# A nanobody against archaeal 2-(3-amino-3-carboxypropyl)histidine synthase

This site on 2-(3-amino-3-carboxypropyl)histidine synthase poses a mixed chemical problem. An aromatic-rich strand offers backbone hydrogen bonds and greasy side chains, while the helix beside it intersperses hydrophobic residues with amides and charges. A nanobody has to accommodate both. All structures and binding outcomes here come from computation, and none is measured.

Target: MKIIHLYAHSDLELLPAVKKAVEQDLLKESVALVTTIQHTKIILEVAEFLSKQGLAVTNYGNILGCMHPKVAEIPEKTLLYIGDGLFHPKGLCLRLKRDVVVANPATQQAFVLKKEEIADIEKRLKGARLKFHTATQVGVLISVKSGQKTVQQTVPKIMKIQEKYPDKKFYFFGANTLDIQSLEDFPFIEVWMNTMCPRMVDDDVKFPKPMLNLMDLEGENII

Starting nanobody: QVQLQESGGGLVQAGGSLRLSCAASGSIRNIFLEGWYRQAPGKEREFVATIIRGENPNYADSVKGRFTISRDNAKNTVYLQMNSLKPEDTAVYYCAVLKLGPMGNPGGSDYWGQGTQVTVSS

A model of the two together, with the target as the first chain:
Amino acid sequence: MKIIHLYAHSDLELLPAVKKAVEQDLLKESVALVTTIQHTKIILEVAEFLSKQGLAVTNYGNILGCMHPKVAEIPEKTLLYIGDGLFHPKGLCLRLKRDVVVANPATQQAFVLKKEEIADIEKRLKGARLKFHTATQVGVLISVKSGQKTVQQTVPKIMKIQEKYPDKKFYFFGANTLDIQSLEDFPFIEVWMNTMCPRMVDDDVKFPKPMLNLMDLEGENII
Amino acid sequence: QVQLQESGGGLVQAGGSLRLSCAASGSIRNIFLEGWYRQAPGKEREFVATIIRGENPNYADSVKGRFTISRDNAKNTVYLQMNSLKPEDTAVYYCAVLKLGPMGNPGGSDYWGQGTQVTVSS
């Protein structure tokens, strides 16, 4: 029988990232372990390592796909997410209103996603929507690299917004990758409308002016 | 400032052909996207065919193989050759240009023609 492995858990070492979390003193007392990684033996090795560090570890497994109601009943002092990317730990943070320690095996980094950072993100997005309502000078970010298909489908959506707000002036700027400091070259822009990757707005990134995604303006639900 | 002059619309029987033209004049530097959109009554304006920087023409799935977009650089004119027309192709067709601004000036703008009616009878 032939076994084809496009991605194997045995090639992914979890301990280096978890060790970084211990070294940085990010794990306290009791640890709720959450992961999208399904390799039971490797997860047990992590749990054993953390126990030797004097931590009380409970493995909750993969509870992230549906944000199960039982997640709200996690009593451990520290939430530890093991995995790549921020989509899942942001979900935990938003639902539980708790900090999440992230150990990323792909980057071998560990850090804390603070609950205040998610609340700040929500507040920032609400503020950007309010600013769009009053702004007269709007900058539109257009991807010039891989956005040929996206730009073509985006143009009529931007036109609908221009028709809805005839008193606003829309200025179009192209970029391959956004250099956030370059936005300061256009101080007359009061609010930025992003049509590039929407994660740039949703992530914890500071912009010189309010910024929101095009999809946040579709359907007239602006505030 | 870009001015767009559309021509070539009209009434045609199903299976027939039309060629739309869009002549651009004015400040035509920094044109990023140019092409055709259409809007049928009661529907949202939709993408038909575009050229980005005079390269890589792209088509909506509903017109692939029947419509061809091309550009005459000497005339600053974009064409839409529409073959094997169907009643579903009936719409107002708009020429569109997206211009990206250079550094040191305000950004670019989108420009639209006034539209040309294409009617395909069954």

Numbering runs sequentially along each chain, without an antibody scheme. Swaps always refer to the binder. Each variant is built on the running best and compared with it.

## CDR3 and the aromatic strand

The first variant is F32I/L100N/M103I. In CDR1, F32 rests against target V144 and V151; in CDR3, L100 covers target I142, F172 and G174, and M103 meets target F186. The predicted effect is strongly negative, and no reliable pose emerges. Losing an aromatic ring and placing an amide on a greasy surface could each contribute.

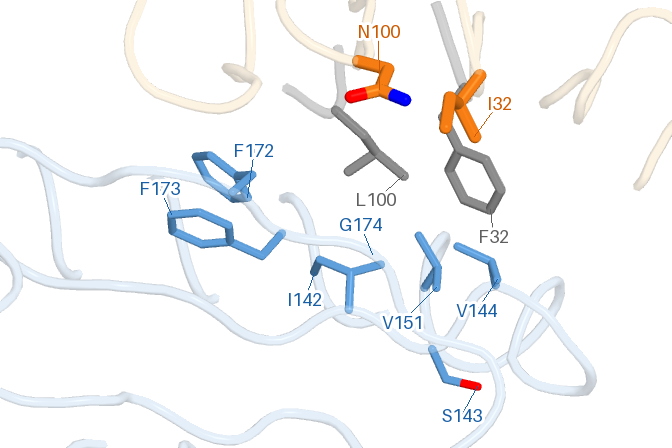
L100N and F32I on the earlier pose near target I142, V144, V151 and F172, with old side chains gray, new ones orange and target residues blue. Each close-up shows one of several predicted models, with close polar atoms joined by dashes; a bond that most other predictions lack is treated as absent in the text.

P106Q changes a CDR3 proline that has no consistent target contact. It is predicted to strengthen binding and becomes the running best. Q106 only grazes target F173 and F186, but binder T50 and I52 gain contacts with target Q152, while binder Y37 loses its hold on the helix. The benefit may be indirect, through a shift in seating.

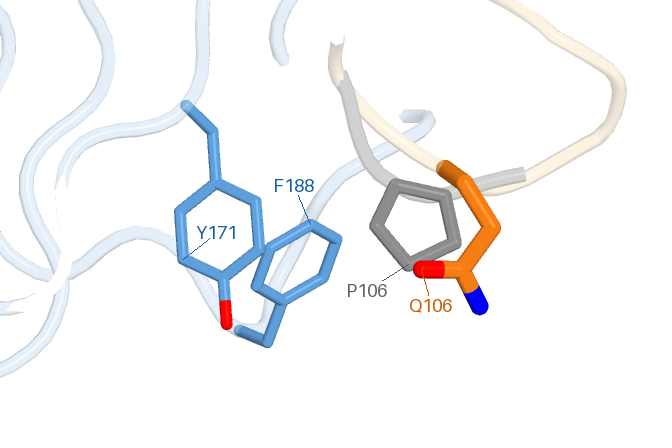
P106Q beside target Y171 and F188.

L100F/G101A/S109F alters the leucine over target I142 and F172, a glycine whose backbone bonds to target F172 and G174, and a serine that skims F172. The variant is predicted to bind far worse, with no dependable placement. Every swap adds bulk, which may crowd the backbone pairing.

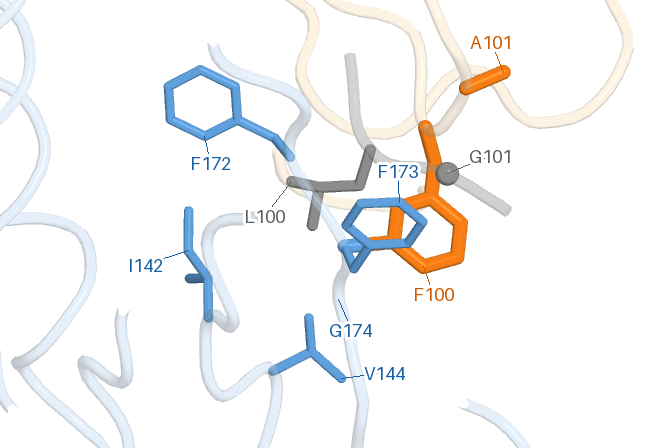
L100F and G101A near target I142, F172 and G174.

In L98W/G104P/G108I, the original L98 lies against target F172, G104 brushes target F186, and G108 pairs with the F172 backbone. This is computed to be highly unfavorable, and the pose is unresolved. Replacing the glycines could restrict the loop's shape, and tryptophan may be too large.

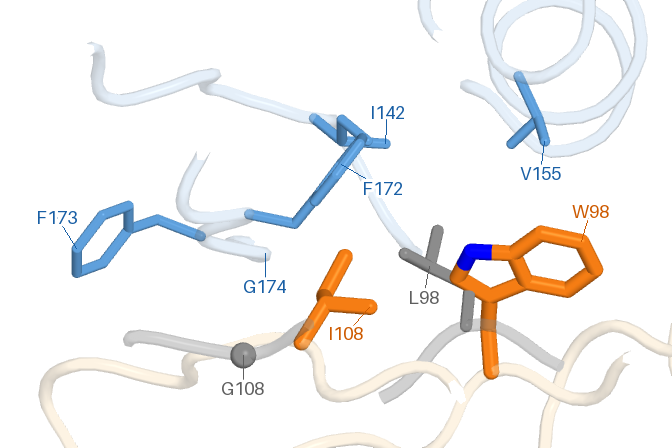
G108I and L98W near target I142, V155 and F172.

G107P replaces a glycine in light contact with target Y171, F172, F173 and F188. The swap is predicted to weaken binding. The proline nestles against target Y171, F173, F186 and F188, but binder P102 loses F173 and F186, so the new packing may come at the expense of the old.

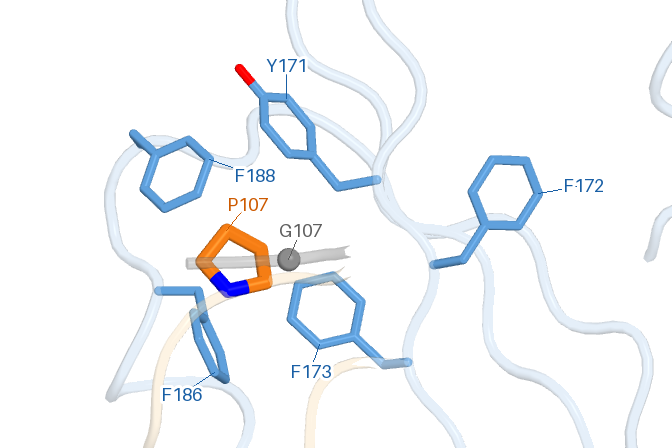
G107P among target Y171, F173, F186 and F188.

N105T/G108N/S109K changes the backbone-paired G108 along with N105, which grazes target F186 and F188, and S109, which grazes target F172. Predicted binding is much worse, leaving no trustworthy pose. Disturbed pairing at G108 is a plausible cause, though it is not isolated.

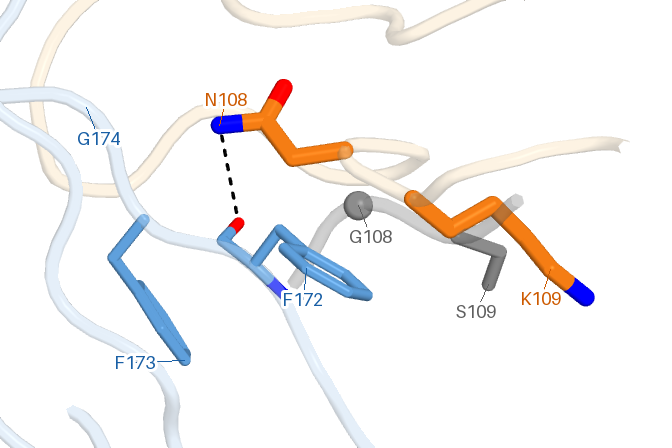
G108N and S109K beside target F172, F173 and G174.

## CDR1, CDR2 and their CDR3 neighbors

F32I alone exchanges the ring on target V144 and V151 for a smaller, branched side chain. It is predicted to weaken binding sharply, and the complex has no clear arrangement. Hydrophobicity alone seems insufficient here; the reach or flat shape of phenylalanine probably matters. This swap could also account for much of the first variant's loss.

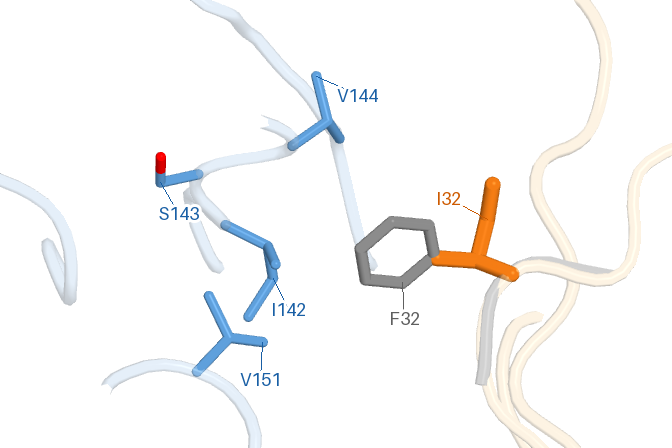
F32I on the earlier pose near target I142, V144 and V151.

L33H/I52H/L100F/P102H spans all three loops. L33 contacts target Q152 and V155, I52 contacts Q152, L100 covers the patch around target F172, and P102 meets target F173 and F186. The predicted effect is severely negative, without a credible pose. Polar histidines may suit these packing roles poorly, but the enlarged residue 100 is also a suspect.

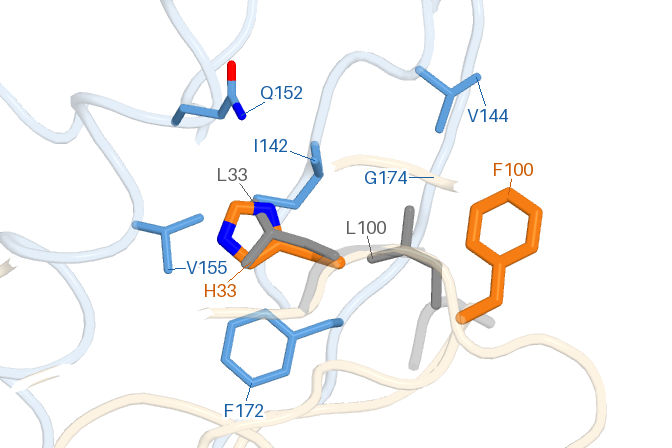
L100F and L33H on the earlier pose near target I142, Q152, V155 and F172.

P57Y replaces a CDR2 proline that just reaches target Q152. The variant is predicted to bind worse. It adopts a different pose in which the tyrosine finds no steady partner, so the proline may serve mainly to shape its loop.

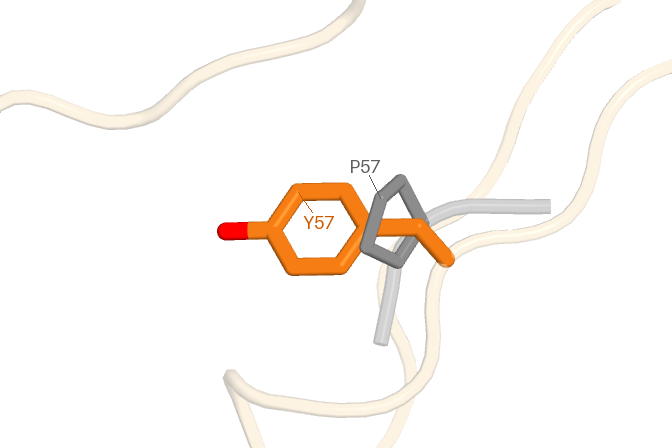
P57Y with the old binder laid onto the new pose and no target residue close enough to draw.

L33Q/T50S/I52S/G107Y changes L33 and I52, which lean on target Q152, and T50, which hydrogen-bonds to it, plus G107 beside the target's aromatics. The combination is computed to be very unfavorable, and its placement is uncertain. Less nonpolar surface around Q152 or crowding by tyrosine could be responsible.

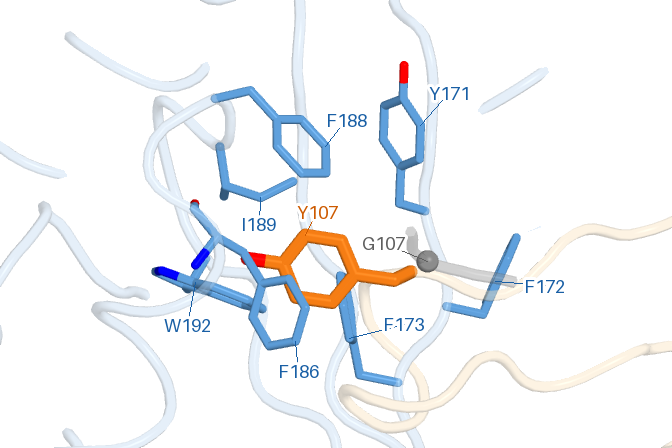
G107Y on the earlier pose near target Y171, F173, F186 and F188.

## Where the strand meets the helix

L100F/G101T/G108F changes the leucine over target I142 and F172 and both glycines that pair with the F172 backbone. It is predicted to bind far worse, again without a settled pose. Added bulk may hold the backbones apart. L100F has now accompanied large losses repeatedly, though never on its own.

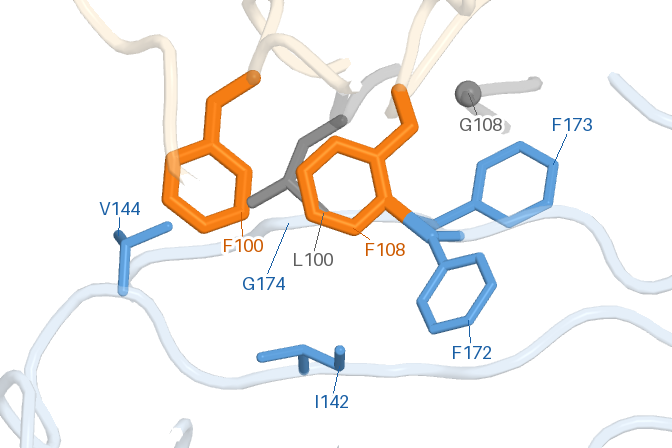
L100F and G108F near target I142, F172 and G174.

Next is N58D/K99T/G107P/D110L. N58 lies against target Q152, K99 and G107 graze target F172, and D110 hydrogen-bonds to target Q162. The predicted effect is positive, and this becomes the running best. D58 forms a salt bridge with target K149 and a hydrogen bond to Q152, while L110 trades its polar contact for packing against target V155 and F172. P107 meets target Y171 and F173, and T99 stays peripheral.

Charge pairing and a better hydrophobic match are reasonable explanations, though neither is tested separately. Since G107P is unfavorable alone, its partners either outweigh it or change how it fits.

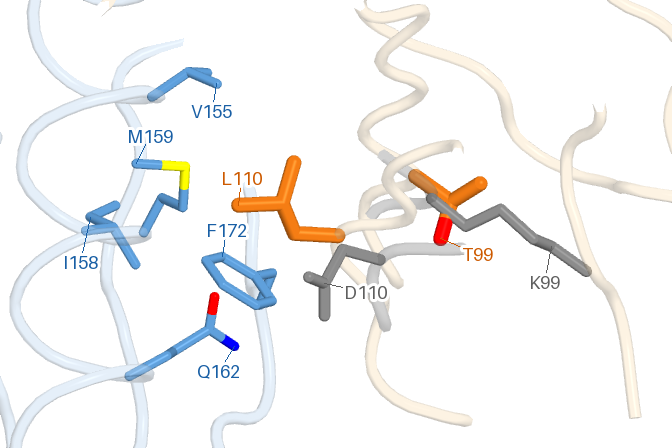
D110L and K99T near target V155, I158, Q162 and F172.

I52M/G101T/G104Y/G108P alters I52, which contacts target V151 and Q152, the backbone-paired G101 and G108, and G104, which has no steady partner. It is predicted to weaken binding. M52 reaches target G147, Q148 and V151, Y104 brushes target F186, and T101 keeps its backbone bond. P108 touches target K169 but no longer pairs with F172. Proline lacks an amide hydrogen, which may explain that lost bond and part of the decline.

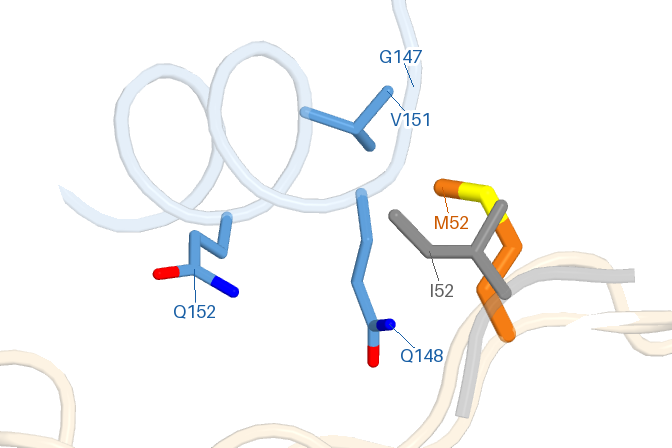
I52M beside target G147, Q148, V151 and Q152.

L98Y enlarges a leucine seated against target I142 and F172. This single swap is computed to be strongly unfavorable and yields no convincing pose. Together with the earlier variant containing L98W, it suggests that this space is too tight for a large aromatic.

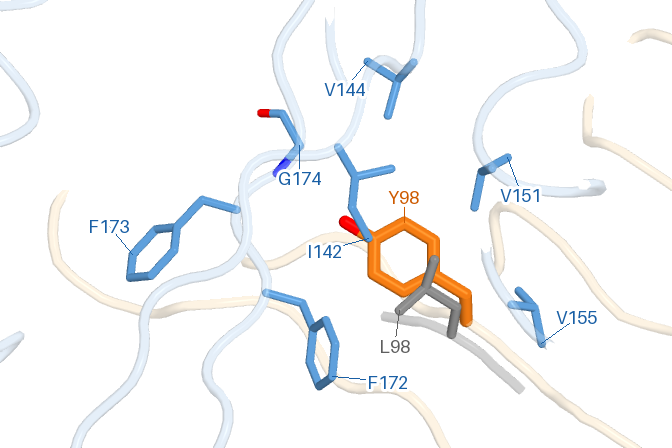
L98Y near target I142, V151, V155 and F172.

## The helix face and its borders

In L33H/P107R/S109A/L110V, the outgoing L33 contacts target V151 and Q152, P107 meets target Y171 and F173, S109 skims target F172, and L110 spans target V155 and F172. Predicted binding is far worse. H33 keeps only V151, R107 hydrogen-bonds to Y171 but loses F173, and V110 no longer reaches V155. A109 remains marginal, and the backbone bond from binder G108 disappears. Thinner packing and the lost pairing probably add up.

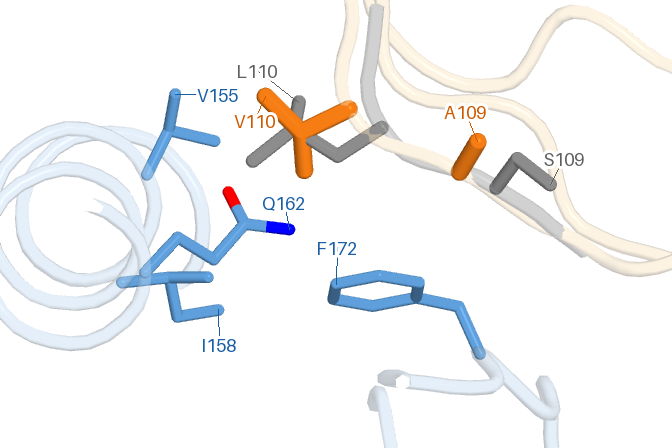
L110V and S109A near target V155, I158, Q162 and F172.

T50H/M103L/Q106P changes T50, which hydrogen-bonds to and rests against target Q152, and two residues without steady contacts, restoring the original proline at 106. The variant is predicted to bind better and becomes the running best. H50 lies against Q152 without the hydrogen bond, L103 grazes target F186, and P106 has no stable partner. In the framework, binder R45 gains a salt bridge to target E163 and Y37 reaches target M159, although some CDR1 contacts are lost. Better seating on the helix may be the cause, but the contacts do not single out a swap.

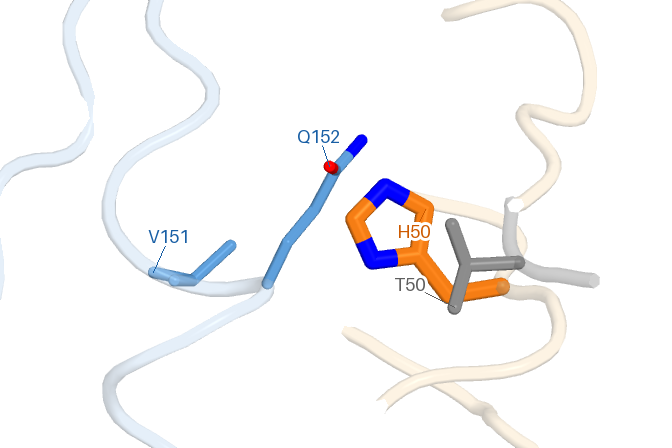
T50H beside target V151 and Q152.

## The whole interface

That variant is the overall best, with a confidently modelled interface and far better predicted binding than the start. It carries T50H/N58D/K99T/M103L/G107P/D110L.

Final nanobody: QVQLQESGGGLVQAGGSLRLSCAASGSIRNIFLEGWYRQAPGKEREFVAHIIRGENPDYADSVKGRFTISRDNAKNTVYLQMNSLKPEDTAVYYCAVLTLGPLGNPPGSLYWGQGTQVTVSS

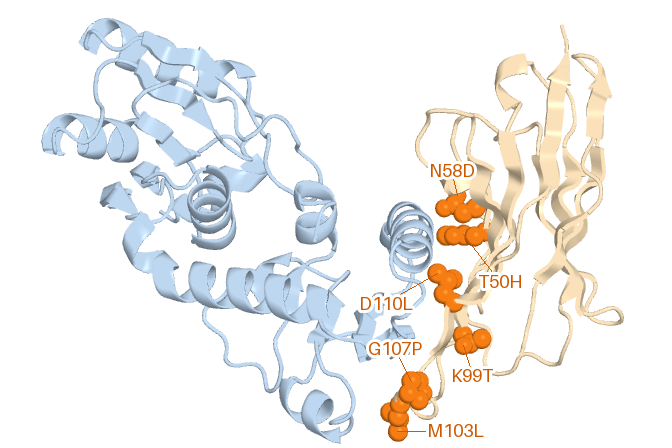
The final complex, with the target pale blue, the binder pale orange and side chains that differ from the start as orange spheres.

Along the strand, the predictions favor aliphatic packing and close backbone pairing. Binder L98 covers target I142 and F172, L100 covers target F172 to G174, and G108 bonds to the F172 backbone. Binder L110 links F172 to the target helix at V155, I158 and Q162. Nearby, binder position 32 favors phenylalanine against target V144.

On the helix, they favor hydrophobic cover with complementary charges at either end. Binder L33, Y37 and W112 meet the surface formed by target V151, V155, P156 and M159, while binder F47 and H50 flank target Q152. The acidic binder D58 pairs with target K149, and the basic R45 with target E163.

The clearest swaps to avoid are F32I and L98Y, with smaller predicted penalties for P57Y and for G107P without its partners. Evidence from combined swaps also argues, less firmly, against replacing binder G101 or G108, putting phenylalanine at 100, making 33 polar or shortening L110.